The target is HMPREF9083_0280, a bacterial nucleoid-associated protein, and the binder is a nanobody, numbered sequentially along its chain.

Target sequence: MFGNKAQMQNMLKKAKKMQEEMQKMQDELRQKTVDVSVGGGAVSLSMSGDKLITSLKISKDAINPDDSEMLEDLITTAVNEASKKADEMIAQGMSKVTGGLGLPGGMF

Starting nanobody: EVQLVESGGGLVQAGGSLRLSCAASGSTVSNSGVGWYRQAPGKQRVVVASISKSGSIFYSNSVKGRFTISRDNAKNTVYLQMNSLKPEDTAVYYCWLFPQPGPDYWGQGTQVTVSS

Predicted complex (target, then binder):
Amino acid sequence: MFGNKAQMQNMLKKAKKMQEEMQKMQDELRQKTVDVSVGGGAVSLSMSGDKLITSLKISKDAINPDDSEMLEDLITTAVNEASKKADEMIAQGMSKVTGGLGLPGGMF
Amino acid sequence: EVQLVESGGGLVQAGGSLRLSCAASGSTVSNSGVGWYRQAPGKQRVVVASISKSGSIFYSNSVKGRFTISRDNAKNTVYLQMNSLKPEDTAVYYCWLFPQPGPDYWGQGTQVTVSS
């Protein structure tokens, strides 16, 4: 049977393990990318978990030299949607770590 | 909440015409980019025609001179008049709405089949 001292040491080991798993997951998610496509592929963008744009491709069929406004708006939308997807990827990955340790989902 | 309902697709012989309609609800076509895209079997969805928020009109090279995009702000509806249809125009045609800022929206698609 565990005493108070052994119970506290076991809790500290669990907390350290959780911290290590959270850091490992965060490092993995930094390298993963999310992809978005707006305008049916007119603008395609990849973003890493660190919020860096890793690729941006623009279809020539979406470029009208007399109307840059639509292209600007498509790019803005693609960046914002990728940022949202990256946040969702991080949240889902971190929820897996906290849920696997028995923590309430609403506490993270 | 934003819905786009396409109609007007069908089977037509080469050289024929069709008029596609896209009724929008939940957002307005007058303050939005609007367009038509198509997806042939096994291919990527590509732009056919669009009207920017400022009113600038774009056509892909494959449809220039044959297709005309328009919108009717009072009916909140976007149209694609397709003339001189070719078998290569066979695809599912999707209505596209880009109200900005925010995401773009798509209809469910209407099939256009052009027989030789």
């Amino acid at each position: 049977m565990f005493g108070n001292k052994a119970q506290m040491q076991n809790m500290l080991k669990k907390a350290k393990k959780m911290q290590e798993e959270m850091q490992k997951m965060q490092d993995e998610l930094r390298q993963k990318t999310v992809d978005v496509s707006v305008g049916g592929g007119a603008v395609s963008l990849s973003m890493s978990g660190d919020k860096l744009i890793t690729s941006l491709k623009i279809s020539k069929d979406a470029i009208n030299p007399d109307d840059s406004e639509m292209l600007e708006d498509l790019i803005t939308t693609a960046v914002n949607e990728a940022s949202k997807k990256a946040d969702e990827m991080i949240a889902q990955g971190m929820s897996k770590v906290t849920g696997g340790l028995g923590l309430p989902g609403g506490m993270f | 909440e934003v819905q786009l309902v396409e109609s007007g697709g069908g089977l037509v012989q080469a050289g024929g015409s069709l008029r596609l309609s896209c009724a929008a609800s939940g957002s307005t076509v007058s303050n939005s980019g609007v367009g038509w895209y198509r997806q042939a079997p096994g291919k990527q969805r590509v732009v056919v025609a669009s009207i920017s928020k400022s009113g600038s009109i774009f056509y892909s090279n494959s449809v220039k001179g044959r297709f005309t995009i328009s919108r009717d702000n009072a009916k909140n509806t976007v149209y694609l008049q397709m003339n001189s249809l070719k078998p290569e125009d066979t695809a599912v045609y999707y209505c596209w709405l880009f109200p900005q800022p925010g995401p773009d929206y798509w209809g469910q698609g209407t099939q256009v089949t052009v027989s030789s």

The site combines a largely acidic helical face of the target, running from Glu69 to Glu81 and including the nonpolar Met70 and Leu74, with a strand and loop from Ser37 to Gly40. Every structure and effect on binding here is computed, not measured. Each step makes substitutions in the parent, the best nanobody so far.

## Step 1: position 50

We begin with tyrosine in place of Ser50 in CDR2. The starting design has no reliable pose, so we cannot say what the serine touches. Predicted binding is essentially unaffected. Tyr50 lies against target Met70 and hydrogen-bonds to Asp73, but this brings no clear gain, and the parent stays.

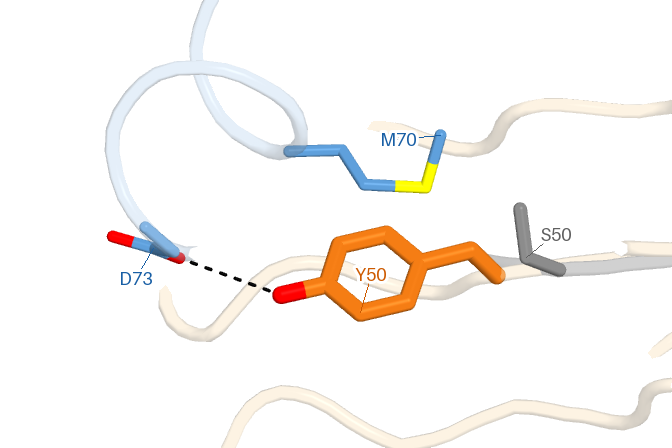
Tyrosine in place of Ser50 beside target Met70 and Asp73, with the old side chain gray, the new one orange and the target blue. Each close-up shows one of several predicted models, with close polar atoms joined by dashes; the text follows the consensus of the predictions, so the two can differ.

## Step 2: positions 96 and 103

CDR3 takes arginine in place of Trp96 and valine in place of Pro103, neither of which has known partners. The predicted interaction is undermined, and the pair is dropped. Trading an aromatic ring for a charge is drastic, but with the pose still uncertain, neither substitution can be blamed.

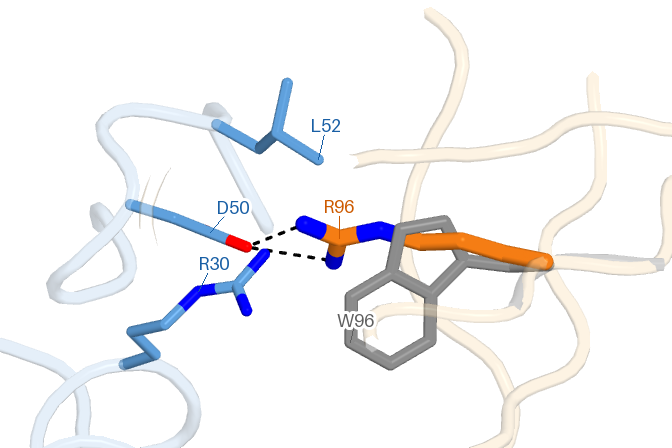
Arginine in place of Trp96 near target Arg30, Asp50 and Leu52, with the old binder laid onto the new pose.

## Step 3: positions 98 and 103

Next comes leucine in place of both Phe98 and Pro103, CDR3 residues whose contacts are undefined. Set against the parent, predicted affinity comes out behind. These nonpolar exchanges yield no dependable pose and are set aside.

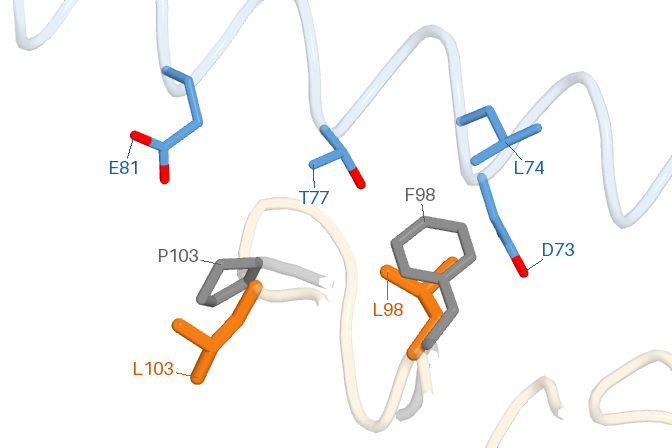
Leucine in place of Phe98 and Pro103, near target Asp73, Leu74, Thr77 and Glu81.

## Step 4: positions 56 and 98

This step pairs asparagine in place of Ser56 in CDR2 with glutamate in place of Phe98, again with no established contacts. Once both are in, affinity is expected to be lower, so the parent stands. An extra carboxylate might be unwelcome near an acidic helix, though the pose is too uncertain to tell.

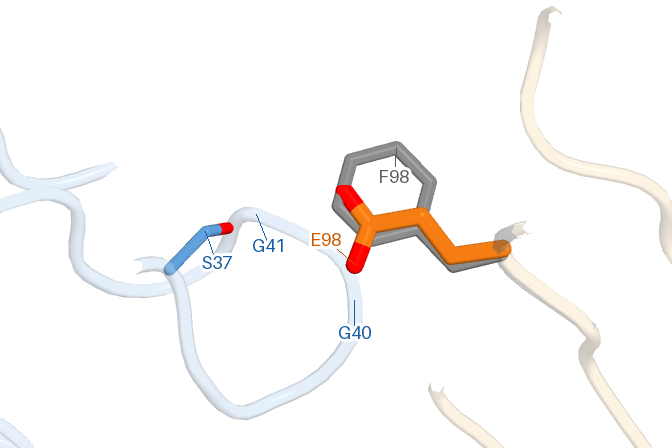
Glutamate in place of Phe98 near target Ser37, Gly40 and Gly41, with the old binder laid onto the new pose.

## Step 5: position 50

Alanine in place of Ser50 removes a hydroxyl that has no assigned partner. With it applied, modelled binding is reduced. No trustworthy pose emerges to explain why, and the serine stays.

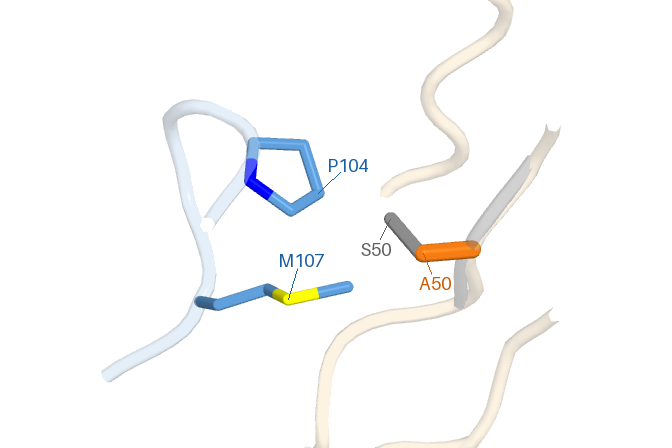
Alanine in place of Ser50 near target Pro104 and Met107, with the old binder laid onto the new pose.

## Step 6: positions 53 and 58

CDR2 receives methionine in place of Lys53 and tyrosine in place of Phe58, both without defined contacts. Together they weaken predicted binding and are discarded. Losing a positive charge could matter against this site, but the docking remains unresolved and the two effects cannot be separated.

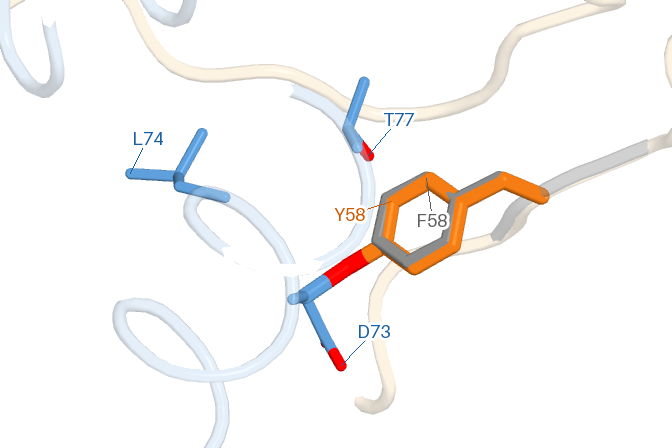
Tyrosine in place of Phe58 near target Asp73, Leu74 and Thr77, with the old binder laid onto the new pose.

## Step 7: position 54

Here we have arginine in place of Ser54, a CDR2 residue with no known partner. Predicted binding is about the same, and the parent is retained. Arg54 packs against target Glu69 and forms salt bridges with Glu69, Glu72 and Asp73. The charges are complementary, so the contacts do not explain the lack of gain.

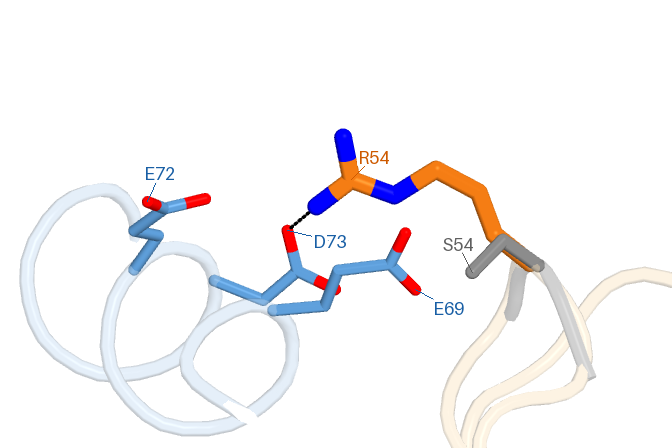
Arginine in place of Ser54 near target Glu69, Glu72 and Asp73, with the old binder laid onto the new pose.

## Step 8: position 104

Glycine in place of Asp104 removes a CDR3 side chain whose contacts are as yet unknown. The computed interaction suffers for it, and the aspartate stays. Glycine may loosen the loop, but there is no firm pose to check that against.

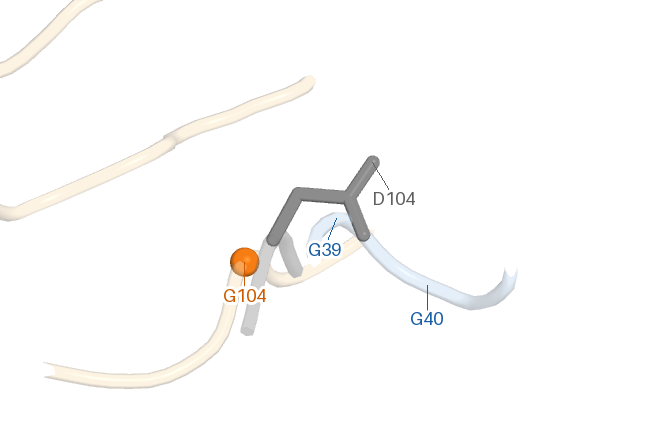
Glycine in place of Asp104 near target Gly39 and Gly40, with the old binder laid onto the new pose.

## Step 9: position 52

Aspartate in place of Ser52 adds negative charge to CDR2, at a position with no settled contacts. In predicted affinity, the variant falls behind the parent and is dropped. Repulsion from the acidic helix is plausible, though the placement remains unreliable.

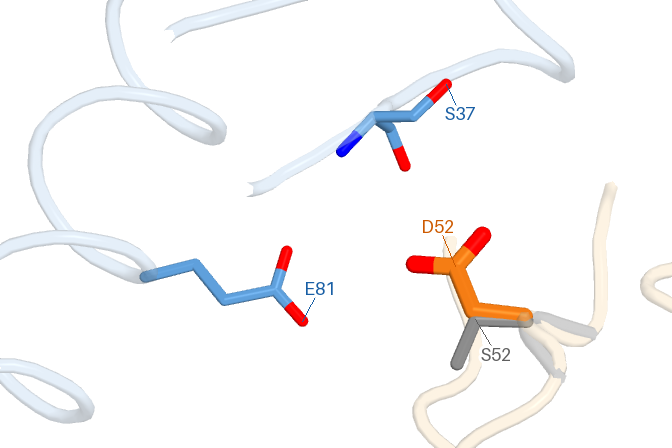
Aspartate in place of Ser52 near target Ser37 and Glu81, with the old binder laid onto the new pose.

## Step 10: positions 58 and 98

Two aromatic residues without defined partners change, with valine in place of Phe58 and tyrosine in place of Phe98. Once they are in the sequence, expected affinity is lower. The pose is still too doubtful to offer a reason, and neither is kept.

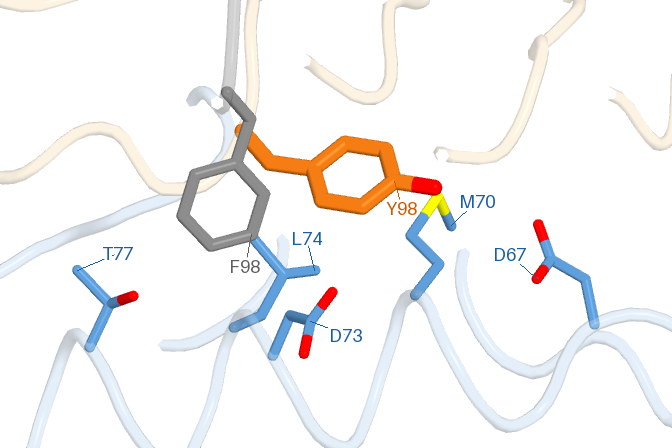
Tyrosine in place of Phe98, near target Asp67, Met70, Asp73, Leu74 and Thr77.

## Step 11: position 98

Alanine in place of Phe98 cuts the ring back to a methyl group, with the original contacts still unknown. Predicted binding is reduced, and the parent stands. The position may need some bulk, although no credible pose confirms it.

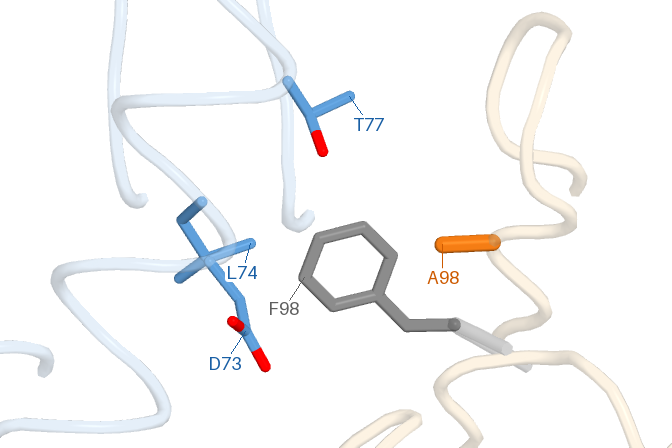
Alanine in place of Phe98, near target Asp73, Leu74 and Thr77.

## Step 12: positions 57 and 98

Now we have histidine in place of Ile57 in CDR2 and methionine in place of Phe98, neither with established contacts. The pair strengthens predicted binding greatly, and this variant becomes the parent.

Met98 packs against target Asp73, Leu74 and Thr77, while His57 makes no lasting contact with the target. A long, flexible, unbranched nonpolar chain may fit this helical surface in a way that rings, leucine, glutamate and alanine do not. Still, methionine is not tested alone against phenylalanine, and His57 could contribute indirectly.

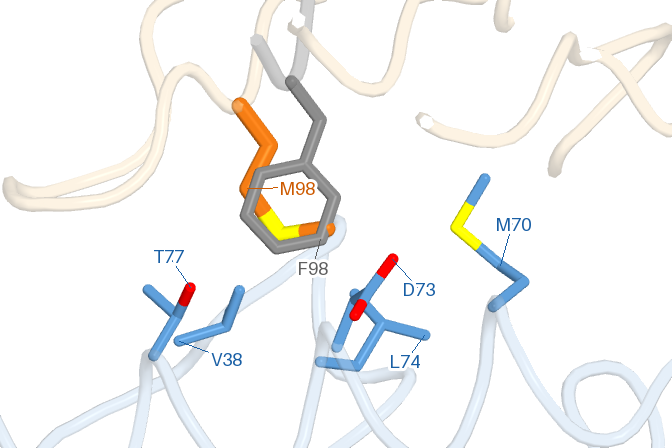
Methionine in place of Phe98, near target Val38, Met70, Asp73, Leu74 and Thr77.

## Step 13: position 53

The substitution is arginine in place of Lys53, which only grazes target Glu69 and Asp73. Predicted binding improves, and the arginine is carried forward.

Arg53 packs against target Glu69 and forms salt bridges with Glu69 and Asp73. Nearby, the binder's Ser54 gains a backbone hydrogen bond to target Glu69, and its Ser56 settles against target Asp67. Since the charge is unchanged, the benefit probably comes from the reach and broad hydrogen-bonding edge of the guanidinium group, which may seat CDR2 more closely.

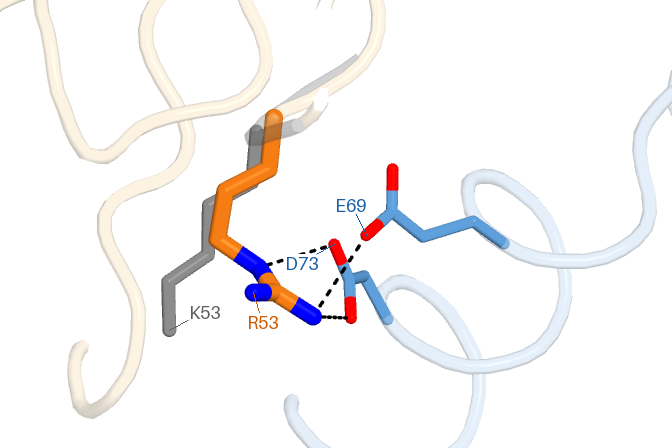
Arginine in place of Lys53, beside target Glu69 and Asp73.

## Step 14: positions 102 and 104

CDR3 takes leucine in place of Gly102 and threonine in place of Asp104. The glycine backbone hydrogen-bonds to target Thr77, while the aspartate rests on target Val38 and hydrogen-bonds to the Gly39 backbone. The predicted interaction is badly undermined, and both are rejected.

The pose shifts. Leu102 finds no steady partner, and Thr104 hydrogen-bonds to target Glu81 instead. The binder's Tyr37 loses its hold on target Gly39, and its Trp96 leaves target Leu74. New framework packing against target Gly40 and Ala42 apparently cannot compensate for the disturbed CDR3 contacts.

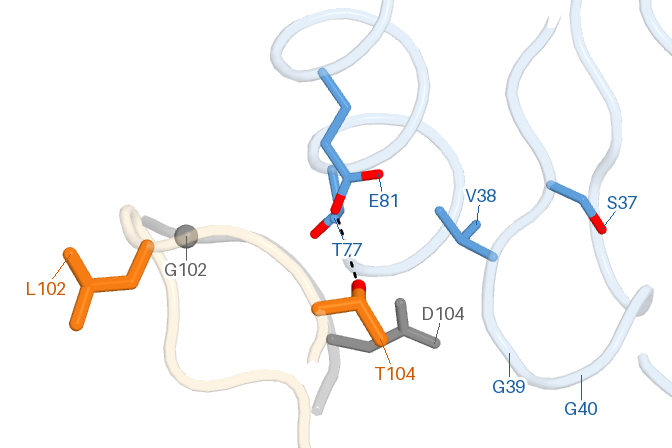
Leucine in place of Gly102 and threonine in place of Asp104, near target Ser37 to Gly40, Thr77 and Glu81.

## Step 15: positions 99 and 104

This variant has leucine in place of Pro99, which just brushes target Thr77, and asparagine in place of Asp104, the partner of target Val38 and Gly39. Its predicted affinity comes out far behind the parent's, and it is dropped.

No reliable pose survives. The proline may brace CDR3, and an amide may be a poorer acceptor for the target backbone than a carboxylate. Either loss could be responsible.

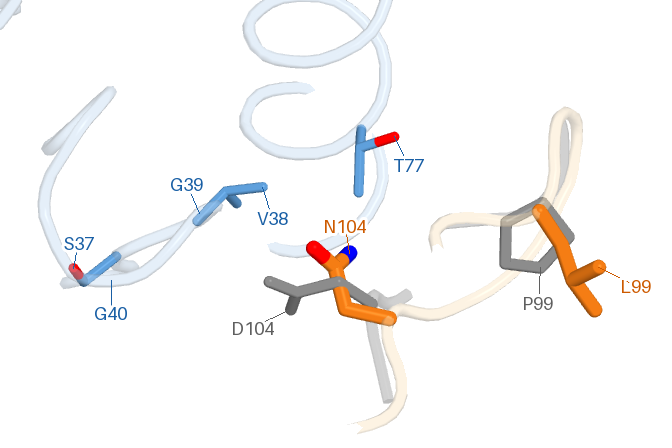
Leucine in place of Pro99 and asparagine in place of Asp104, near target Ser37 to Gly40 and Thr77.

## Step 16: positions 100 and 103

Next are proline in place of Gln100 and serine in place of Pro103. The glutamine packs against target Asp73 and hydrogen-bonds to its backbone and to Thr77, while Pro103 lies against target Glu81. With both substitutions in, affinity is expected to be lower, so the parent remains.

Pro100 makes no persistent contact. Ser103 hydrogen-bonds to target Glu81, and the binder's Pro101 gains a backbone hydrogen bond to target Asn80. These probably fail to replace the glutamine's grip, though altered loop shape may also matter.

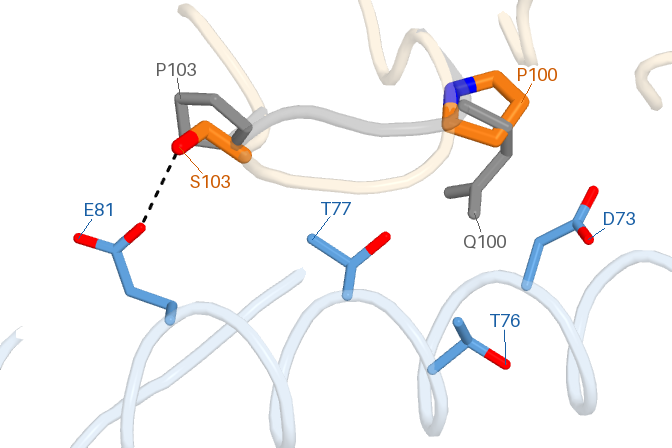
Proline in place of Gln100 and serine in place of Pro103, near target Asp73, Thr76, Thr77 and Glu81.

## Step 17: position 30

In CDR1 we have arginine in place of Ser30, which has no steady contact with the target. Predicted binding is roughly maintained, and the substitution is not adopted. Arg30 finds no partner either, suggesting that positive charge does little away from the interface.

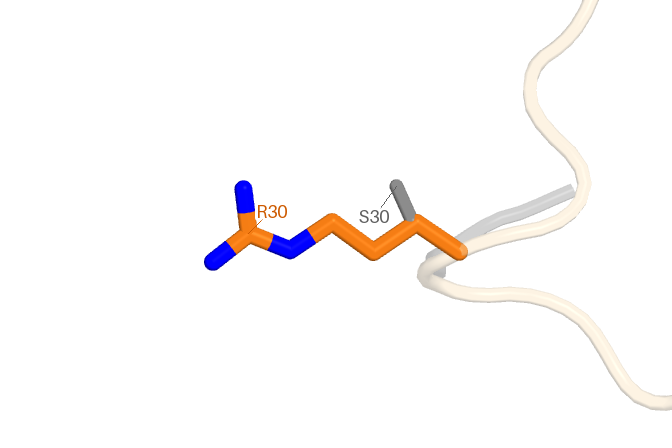
Arginine in place of Ser30, with no target residue close enough to be drawn.

## Step 18: position 98

Threonine in place of Met98 shortens the side chain that packs against target Asp73, Leu74 and Thr77. This weakens predicted binding, and the methionine stays.

Thr98 only skims target Leu74 and Thr77. The binder's Tyr37 picks up target Gly40, and its Phe58 picks up target Asp61 and Ile63, without making up the loss. This single substitution suggests that methionine's reach and nonpolar surface matter here.

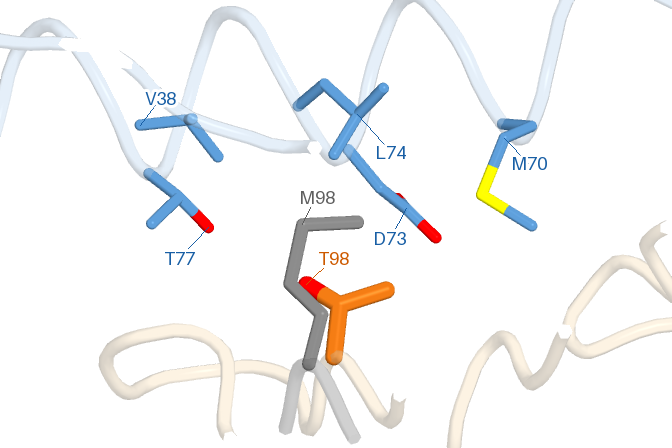
Threonine in place of Met98, near target Val38, Met70, Asp73, Leu74 and Thr77.

## Step 19: positions 51 and 53

CDR2 takes leucine in place of both Ile51, which lightly touches target Met70, and Arg53, which forms salt bridges with target Glu69 and Asp73. Predicted binding suffers severely, and the pair is rejected.

Leu51 keeps the marginal contact. Leu53 packs against target Asp73 and makes a backbone hydrogen bond to it, but the salt bridges are gone. So are the binder's Ser54 backbone bond to target Glu69, its Ser56 packing on target Asp67 and its Gln100 bond to the target Asp73 backbone. Phe58 of the binder does gain target Asn64. The lost charge is the likelier cause, though Leu51 is not tested separately.

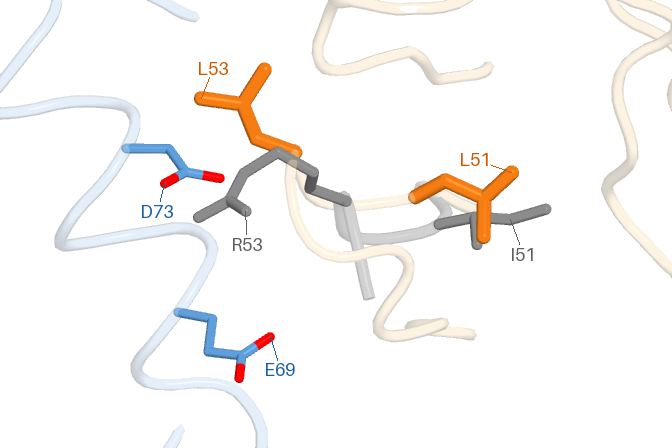
Leucine in place of Ile51 and Arg53, near target Glu69 and Asp73.

## What the target wants

The best design is the step 13 variant, carrying Arg53, His57 and Met98. It is predicted to bind far better than the start, with moderate confidence in the interface.

Final nanobody: EVQLVESGGGLVQAGGSLRLSCAASGSTVSNSGVGWYRQAPGKQRVVVASISRSGSHFYSNSVKGRFTISRDNAKNTVYLQMNSLKPEDTAVYYCWLMPQPGPDYWGQGTQVTVSS

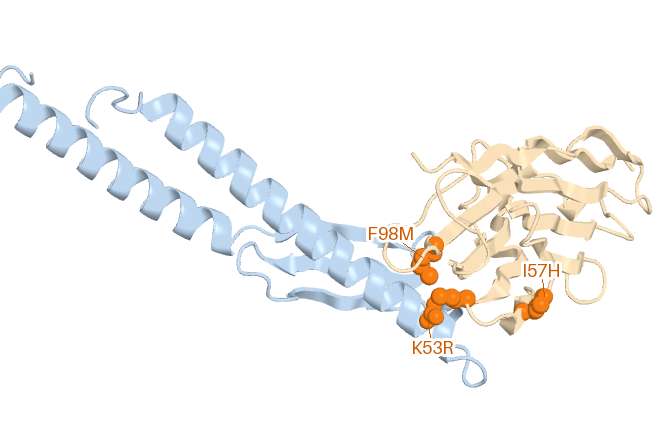
The final complex, with the target pale blue, the binder pale orange and side chains that differ from the start as orange spheres.

The predictions favor arginine at binder position 53, engaging target Glu69 and Asp73, flanked by small polar residues: Ser52 and Ser54 hydrogen-bond to that glutamate, and Ser56 meets target Asp67. They favor a long, flexible nonpolar chain at 98 against target Leu74 and Thr77, alongside Trp96, which covers target Gly39, Met70 and Leu74.

In the model, the binder's Gln100 and Gly102 backbone hydrogen-bond to target Thr77, and its Pro103 rests on target Glu81. The target's glycine-rich loop is held by Asp104 and the framework aromatics Tyr37 and Trp106.

The predictions argue against shortening residue 98, making 52 acidic or replacing Asp104. On the weaker evidence of paired substitutions, they also disfavor removing the charge at 53 or changing the prolines and glycine that shape CDR3. Positive charge seems to pay only where it is well placed.